The target was a carboxymuconolactone decarboxylase family protein with the sequence: MLDDYVAAYNSFRANSGFTPQEQEVVFLSIAYVNNCTYCMAAHSFVGDNMTHVPVEVTDAIRSNSDIPDVKLKALSLFAKSVTMNRGLPTETDIENFLSAGYTQNHILAVISGVGVKTMSNYFNHIFNTPIDDAFKGRVWEKN

The starting binder was a nanobody with the sequence: QVQLQESGGGLVQPGGSLRLSCAASGTIVKDNVMGWYRQAPGKERELVASIFRTGLLIYAESVEGRFTISRDNVKNTLYLQMNSLKPEDTAMYYCRDYDTKSWGQGTQVTVSS

The site was largely helical, with a hydrophobic patch at target residues Phe45, Val46, Met50 and Phe135. The binder covered it with Val33 in CDR1, framework Leu47, Ser50 and Phe52 in CDR2, and Tyr98 in CDR3. CDR2 also met the target's N-terminal helix, while binder Arg53 and Asp99 faced the target's acidic pair, Asp132 and Asp133. Numbering is sequential along each chain and follows no antibody scheme. All structures, and every verdict on how an edit affected binding, came from computation rather than measurement.

Each step edited the best binder so far, called the parent sequence. The first combined Leu56Met, Ile58Tyr and Asp99Lys. Leu56 had touched target Tyr5, Val6 and Tyr9, and Ile58 target Arg13 and Val46. Asp99 had lain against target Asp133 and Ala134, hydrogen bonding to the latter's backbone. The combination was computed to be unfavorable and was dropped. Met56 lacked the Val6 contact, Tyr58 shifted to target Met50 and Thr51, and Lys99 formed a salt bridge with Asp133 but left Ala134. The new charge pair apparently could not offset the losses, though no edit could be blamed individually.

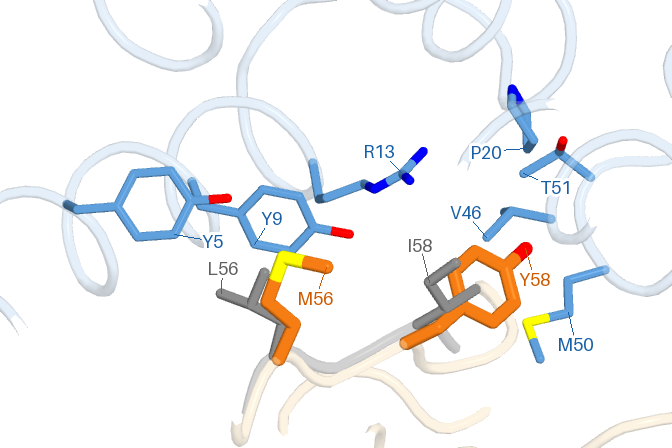
Ile58Tyr and Leu56Met are shown near target Tyr5, Tyr9, Met50 and Thr51, with old side chains gray, new ones orange and target residues blue. Only one of the repeated predictions is pictured each time, with dashes for its possible hydrogen bonds; the discussion ignores those that don't recur across predictions.

Step two made Leu56Asn, Tyr98Lys and Asp99Gln. Tyr98 had rested on target Phe45 and Met50, Leu56 on the N-terminal helix, and Asp99 on Asp133 and Ala134. The modelled interaction got much weaker, and the binder could not be placed reliably. Putting a charge against the hydrophobic patch was one plausible cause.

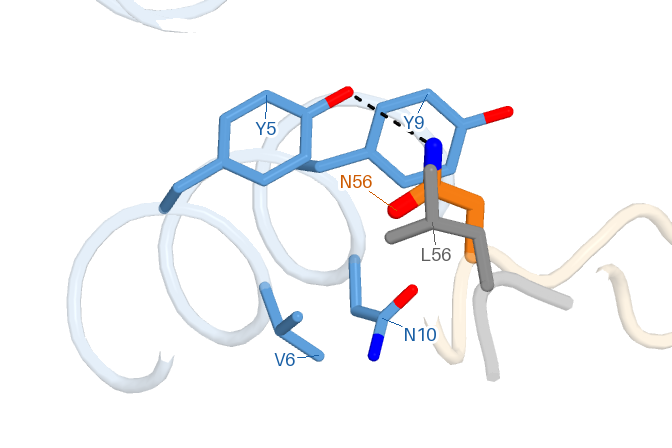
Leu56Asn is shown beside target Tyr5, Val6, Tyr9 and Asn10.

Step three, Phe52Val, replaced a ring that had contacted target Val46, Met50 and Phe135. This edit was computed to be strongly unfavorable. No dependable binding geometry emerged, but valine was probably too short to fill the ring's place.

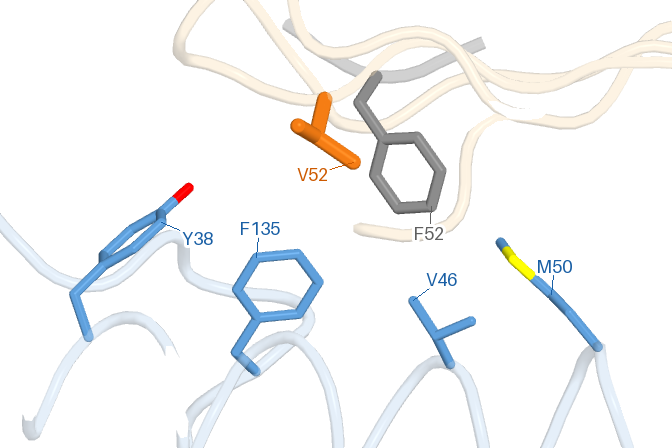
Phe52Val is shown among target Tyr38, Val46, Met50 and Phe135.

Step four introduced Thr54Tyr where the threonine had no persistent target contact. The modelled interaction was essentially unchanged, so the parent sequence stood. Tyr54 reached target Leu2, and the backbones of binder Gly55 and Leu57 hydrogen bonded to target Asn10, while binder Asp99 lost its packing against Ala134. Gains and losses may have cancelled.

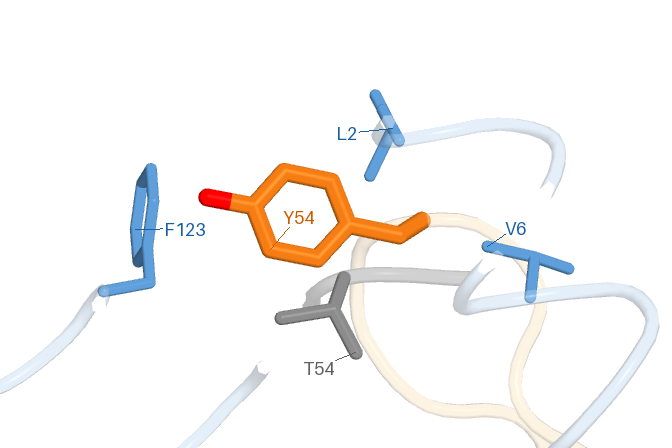
Thr54Tyr appears with target Leu2, Val6 and Phe123.

Step five joined Ile28Thr and Val29Ile, at CDR1 positions without lasting contacts, to Phe52Met at the hydrophobic patch. The set was computed to be roughly neutral and was not adopted. Neither CDR1 residue engaged the target, and Met52 retained only target Met50. Long, flexible methionine perhaps replaced the ring better than valine had, although the accompanying edits could have masked a cost.

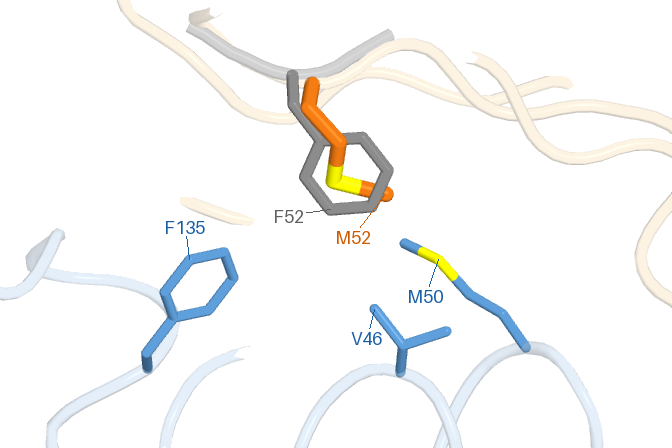
Phe52Met appears with target Val46, Met50 and Phe135.

Step six paired Phe52Met with Leu56Ile, altering residues that had touched the patch and the N-terminal helix, respectively. Here the modelled interaction got weaker. Met52 again touched only target Met50, and Ile56 kept target Tyr5 and Tyr9 but not Val6. Comparison with step five suggested a cost from the β-branched isoleucine, or from loosening both positions together.

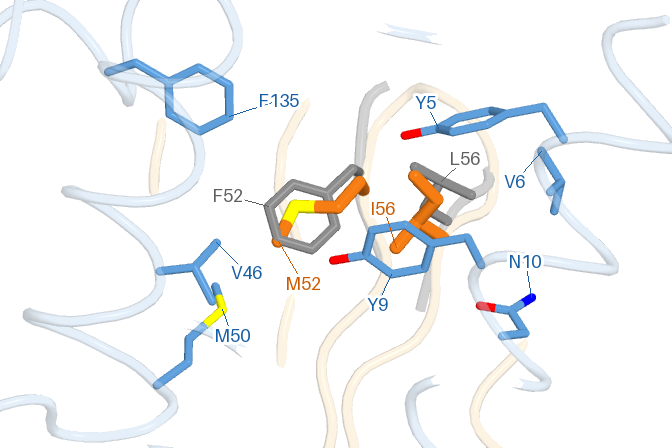
Leu56Ile and Phe52Met are drawn with target Tyr5, Val6, Tyr9, Val46 and Met50.

In step seven, Ser50Ile accompanied Ile58Tyr. Binder Ser50 had lain against target Met50, and Ile58 against target Arg13 and Val46. Computation found the pair strongly unfavorable and yielded no trustworthy arrangement of the complex. Two enlarged side chains may have crowded the surface around Met50.

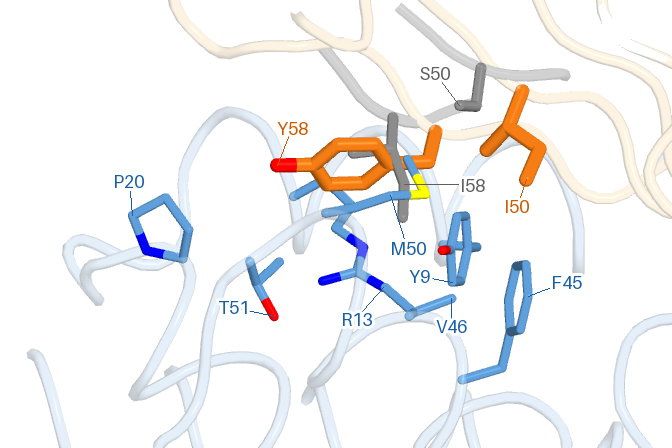
Ile58Tyr and Ser50Ile are drawn with target Arg13, Phe45, Val46 and Met50.

Step eight combined Phe52Leu, at the patch, with Leu57Tyr, where the leucine had only grazed target Tyr9, Asn10 and Arg13. The modelled interaction weakened, leaving the starting nanobody as the parent sequence. Tyr57 packed against Asn10 and bonded to it through its own backbone, but Leu52 kept only target Val46, and binder Ile58 lost Arg13. Poorer coverage of the patch probably outweighed the gain.

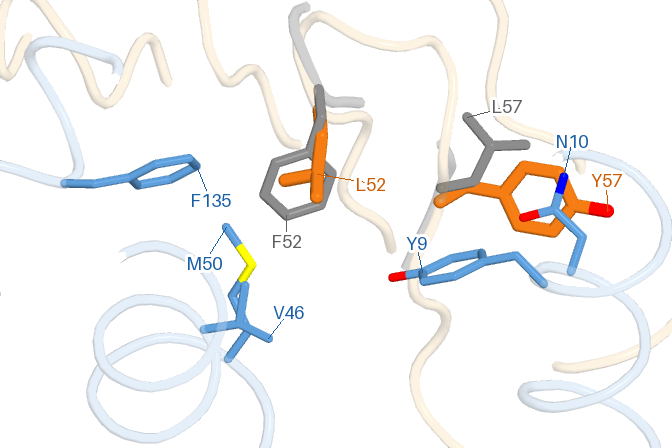
Phe52Leu and Leu57Tyr are shown with target Tyr9, Asn10, Val46, Met50 and Phe135.

Step nine changed the same loosely engaged leucine alone, by Leu57Thr. The edit was computed to be favorable and entered the parent sequence. The backbone of Thr57 hydrogen bonded to target Tyr9. A smaller, more polar side chain may have let this stretch of CDR2 settle against the helix.

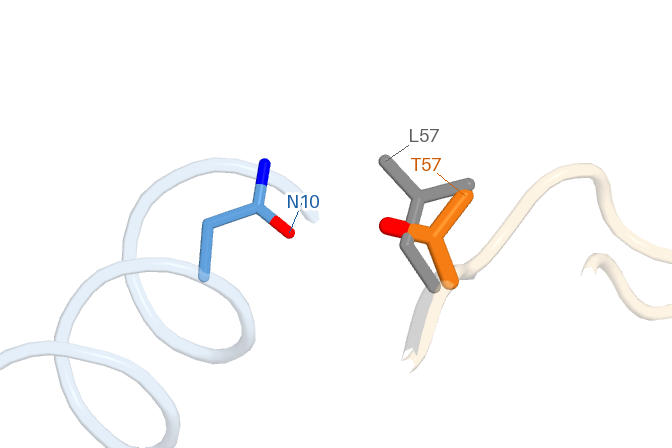
Leu57Thr is shown beside target Asn10.

Step ten, Arg53Leu, replaced the binder's salt-bridge partner for target Asp132. The modelled interaction became far weaker. Leu53 scarcely reached Asp132, and binder Thr54 lost a contact with target Met1. The likely reason was that a hydrocarbon side chain offered the carboxylate neither charge nor hydrogen bonds.

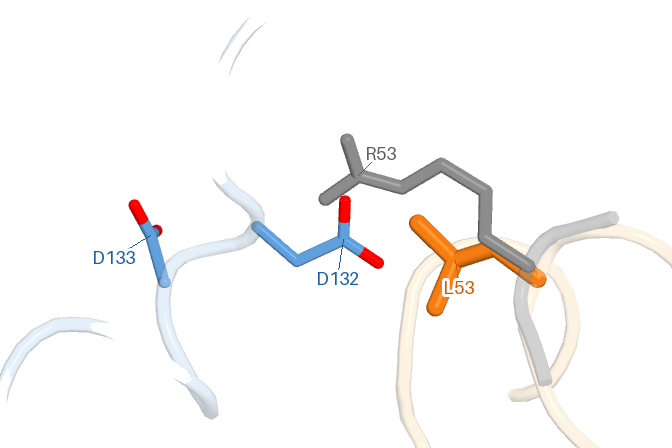
Arg53Leu appears beside target Asp132 and Asp133.

Step eleven tried Arg53Asn at the same salt bridge. It was computed to be strongly unfavorable, and arginine stayed. Asn53 did hydrogen bond to target Asp132, but the bonds from binder Thr57 to Tyr9 and from binder Asp99 to Ala134 disappeared. Together, the two substitutions implied that polarity was insufficient without arginine's charge or reach.

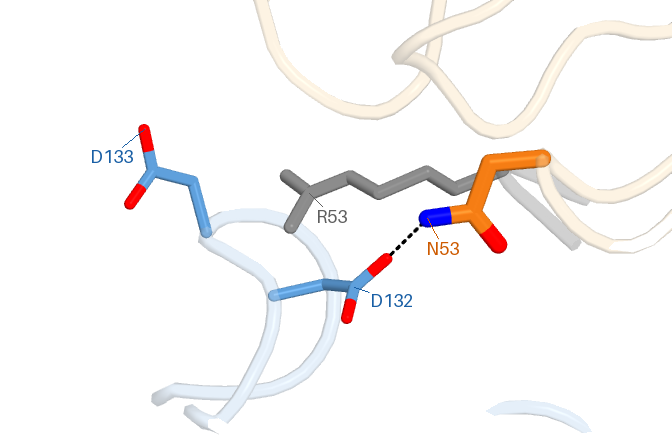
Arg53Asn appears beside target Asp132 and Asp133.

Step twelve made Leu56Ser and Ile58Leu. Leu56 had covered target Tyr5, Val6 and Tyr9, and Ile58 target Arg13 and Val46. The modelled interaction got stronger, and both edits were carried forward. Ser56 touched only Tyr9, while Leu58 met Arg13 and Met50. Nearby, binder Thr54 gained Tyr5, and Thr57 exchanged its bond to Tyr9 for backbone and side-chain bonds to target Asn10. The benefit seemed to lie in a reseating of CDR2 along the helix, for which neither edit could be credited alone.

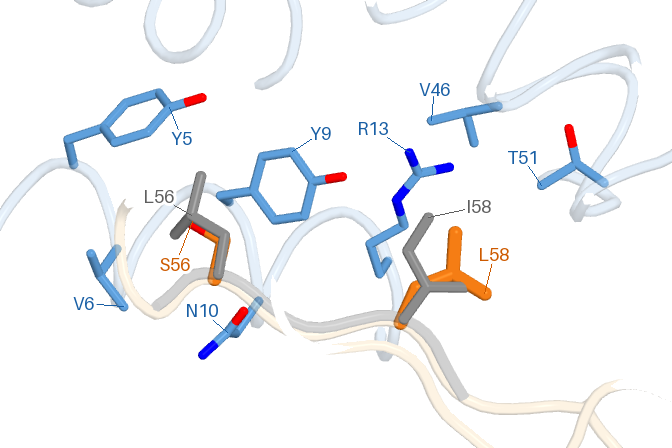
Ile58Leu and Leu56Ser are drawn with target Tyr5, Tyr9, Asn10, Arg13 and Val46.

Step thirteen was Asp99Leu. In this parent sequence, Asp99 sat near the like charges of target Asp132 and Asp133, while packing against Asp133 and Ala134 and hydrogen bonding to their backbones. The edit was computed to be highly unfavorable. Leu99 kept only the packing against Asp133, suggesting that the backbone bonds were worth more than relief from repulsion.

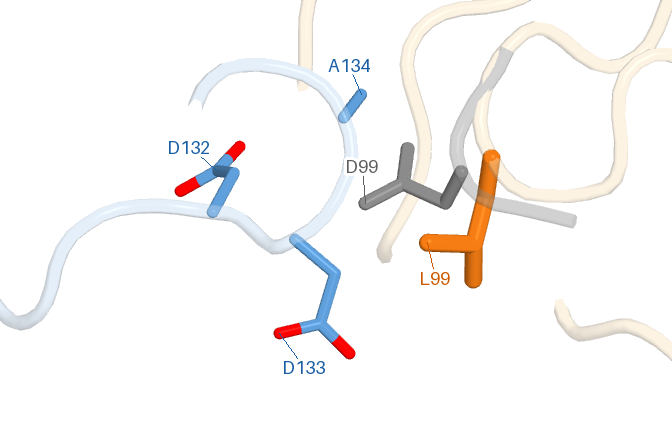
Asp99Leu is shown with target Asp132, Asp133 and Ala134.

Step fourteen, Asp99Tyr, put an aromatic ring in place of that backbone-bonded aspartate. The modelled interaction got much weaker, so Asp99 remained. Tyr99 merely leaned on target Asp133, and binder Thr54 lost target Tyr5. A short carboxylate is well suited to accepting hydrogen bonds from backbone amides, a role that tyrosine, like leucine and lysine, evidently could not fill here.

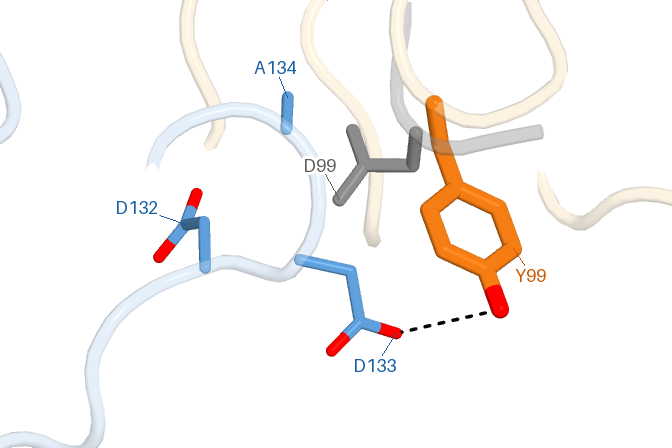
Asp99Tyr is shown with target Asp132, Asp133 and Ala134.

Step fifteen combined Val29Lys, Asn32Pro and Thr54Tyr. Neither CDR1 residue had made a stable contact, whereas Thr54 had touched target Tyr5. The set was computed to be favorable and was kept. Tyr54 packed against target Leu2, Tyr5 and Phe123 and hydrogen bonded to Asn124 and Thr129. Lys29 only brushed target Asp133, and Pro32 had no regular partner, but binder Val33 gained Asp132 and Arg53 gained Thr129. The tyrosine offered the most visible explanation, yet it had been neutral in step four. Its new fit may have depended on the intervening CDR2 edits or the accompanying CDR1 edits.

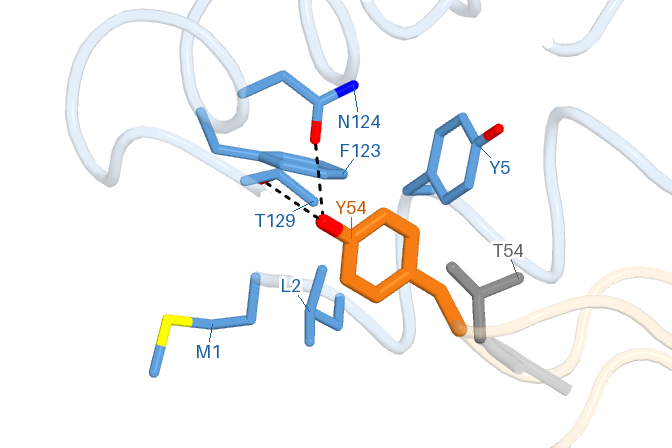
Thr54Tyr is shown among target Leu2, Tyr5, Phe123, Asn124 and Thr129.

The best design overall carried Val29Lys, Asn32Pro, Thr54Tyr, Leu56Ser, Leu57Thr and Ile58Leu. Its modelled interaction was much stronger than the starting nanobody's, and its interface was predicted with confidence.

Its sequence was: QVQLQESGGGLVQPGGSLRLSCAASGTIKKDPVMGWYRQAPGKERELVASIFRYGSTLYAESVEGRFTISRDNVKNTLYLQMNSLKPEDTAMYYCRDYDTKSWGQGTQVTVSS

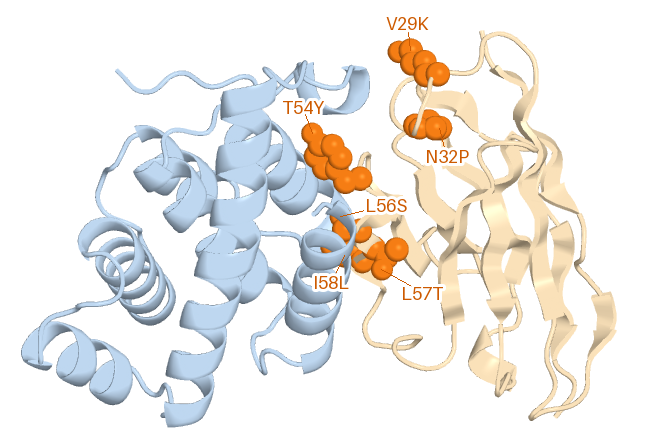
The whole final complex is shown with the target pale blue, the binder pale orange and side chains that differ from the start as orange spheres.

For this target, the predictions favored a binder that covered the hydrophobic patch around Met50 with Phe52 and Tyr98, supported by Leu47 and a small residue at binder position 50. At the target's acidic stretch, they favored Arg53 for its salt bridge to Asp132 and Asp99 for its bond to the Ala134 backbone, despite the nearby negative charge. Along the N-terminal helix, they favored a small Ser56 paired with Leu58, and a hydrogen-bonding Thr57. In that setting, and alongside Lys29 and Pro32, Tyr54 supplied both aromatic packing and hydrogen bonds. The predictions argued against shortening binder residue 52 to a branched aliphatic side chain, neutralizing Arg53 or replacing Asp99. On the less certain evidence of combined edits, they also disfavored lysine at position 98 and added bulk at positions 50 and 58.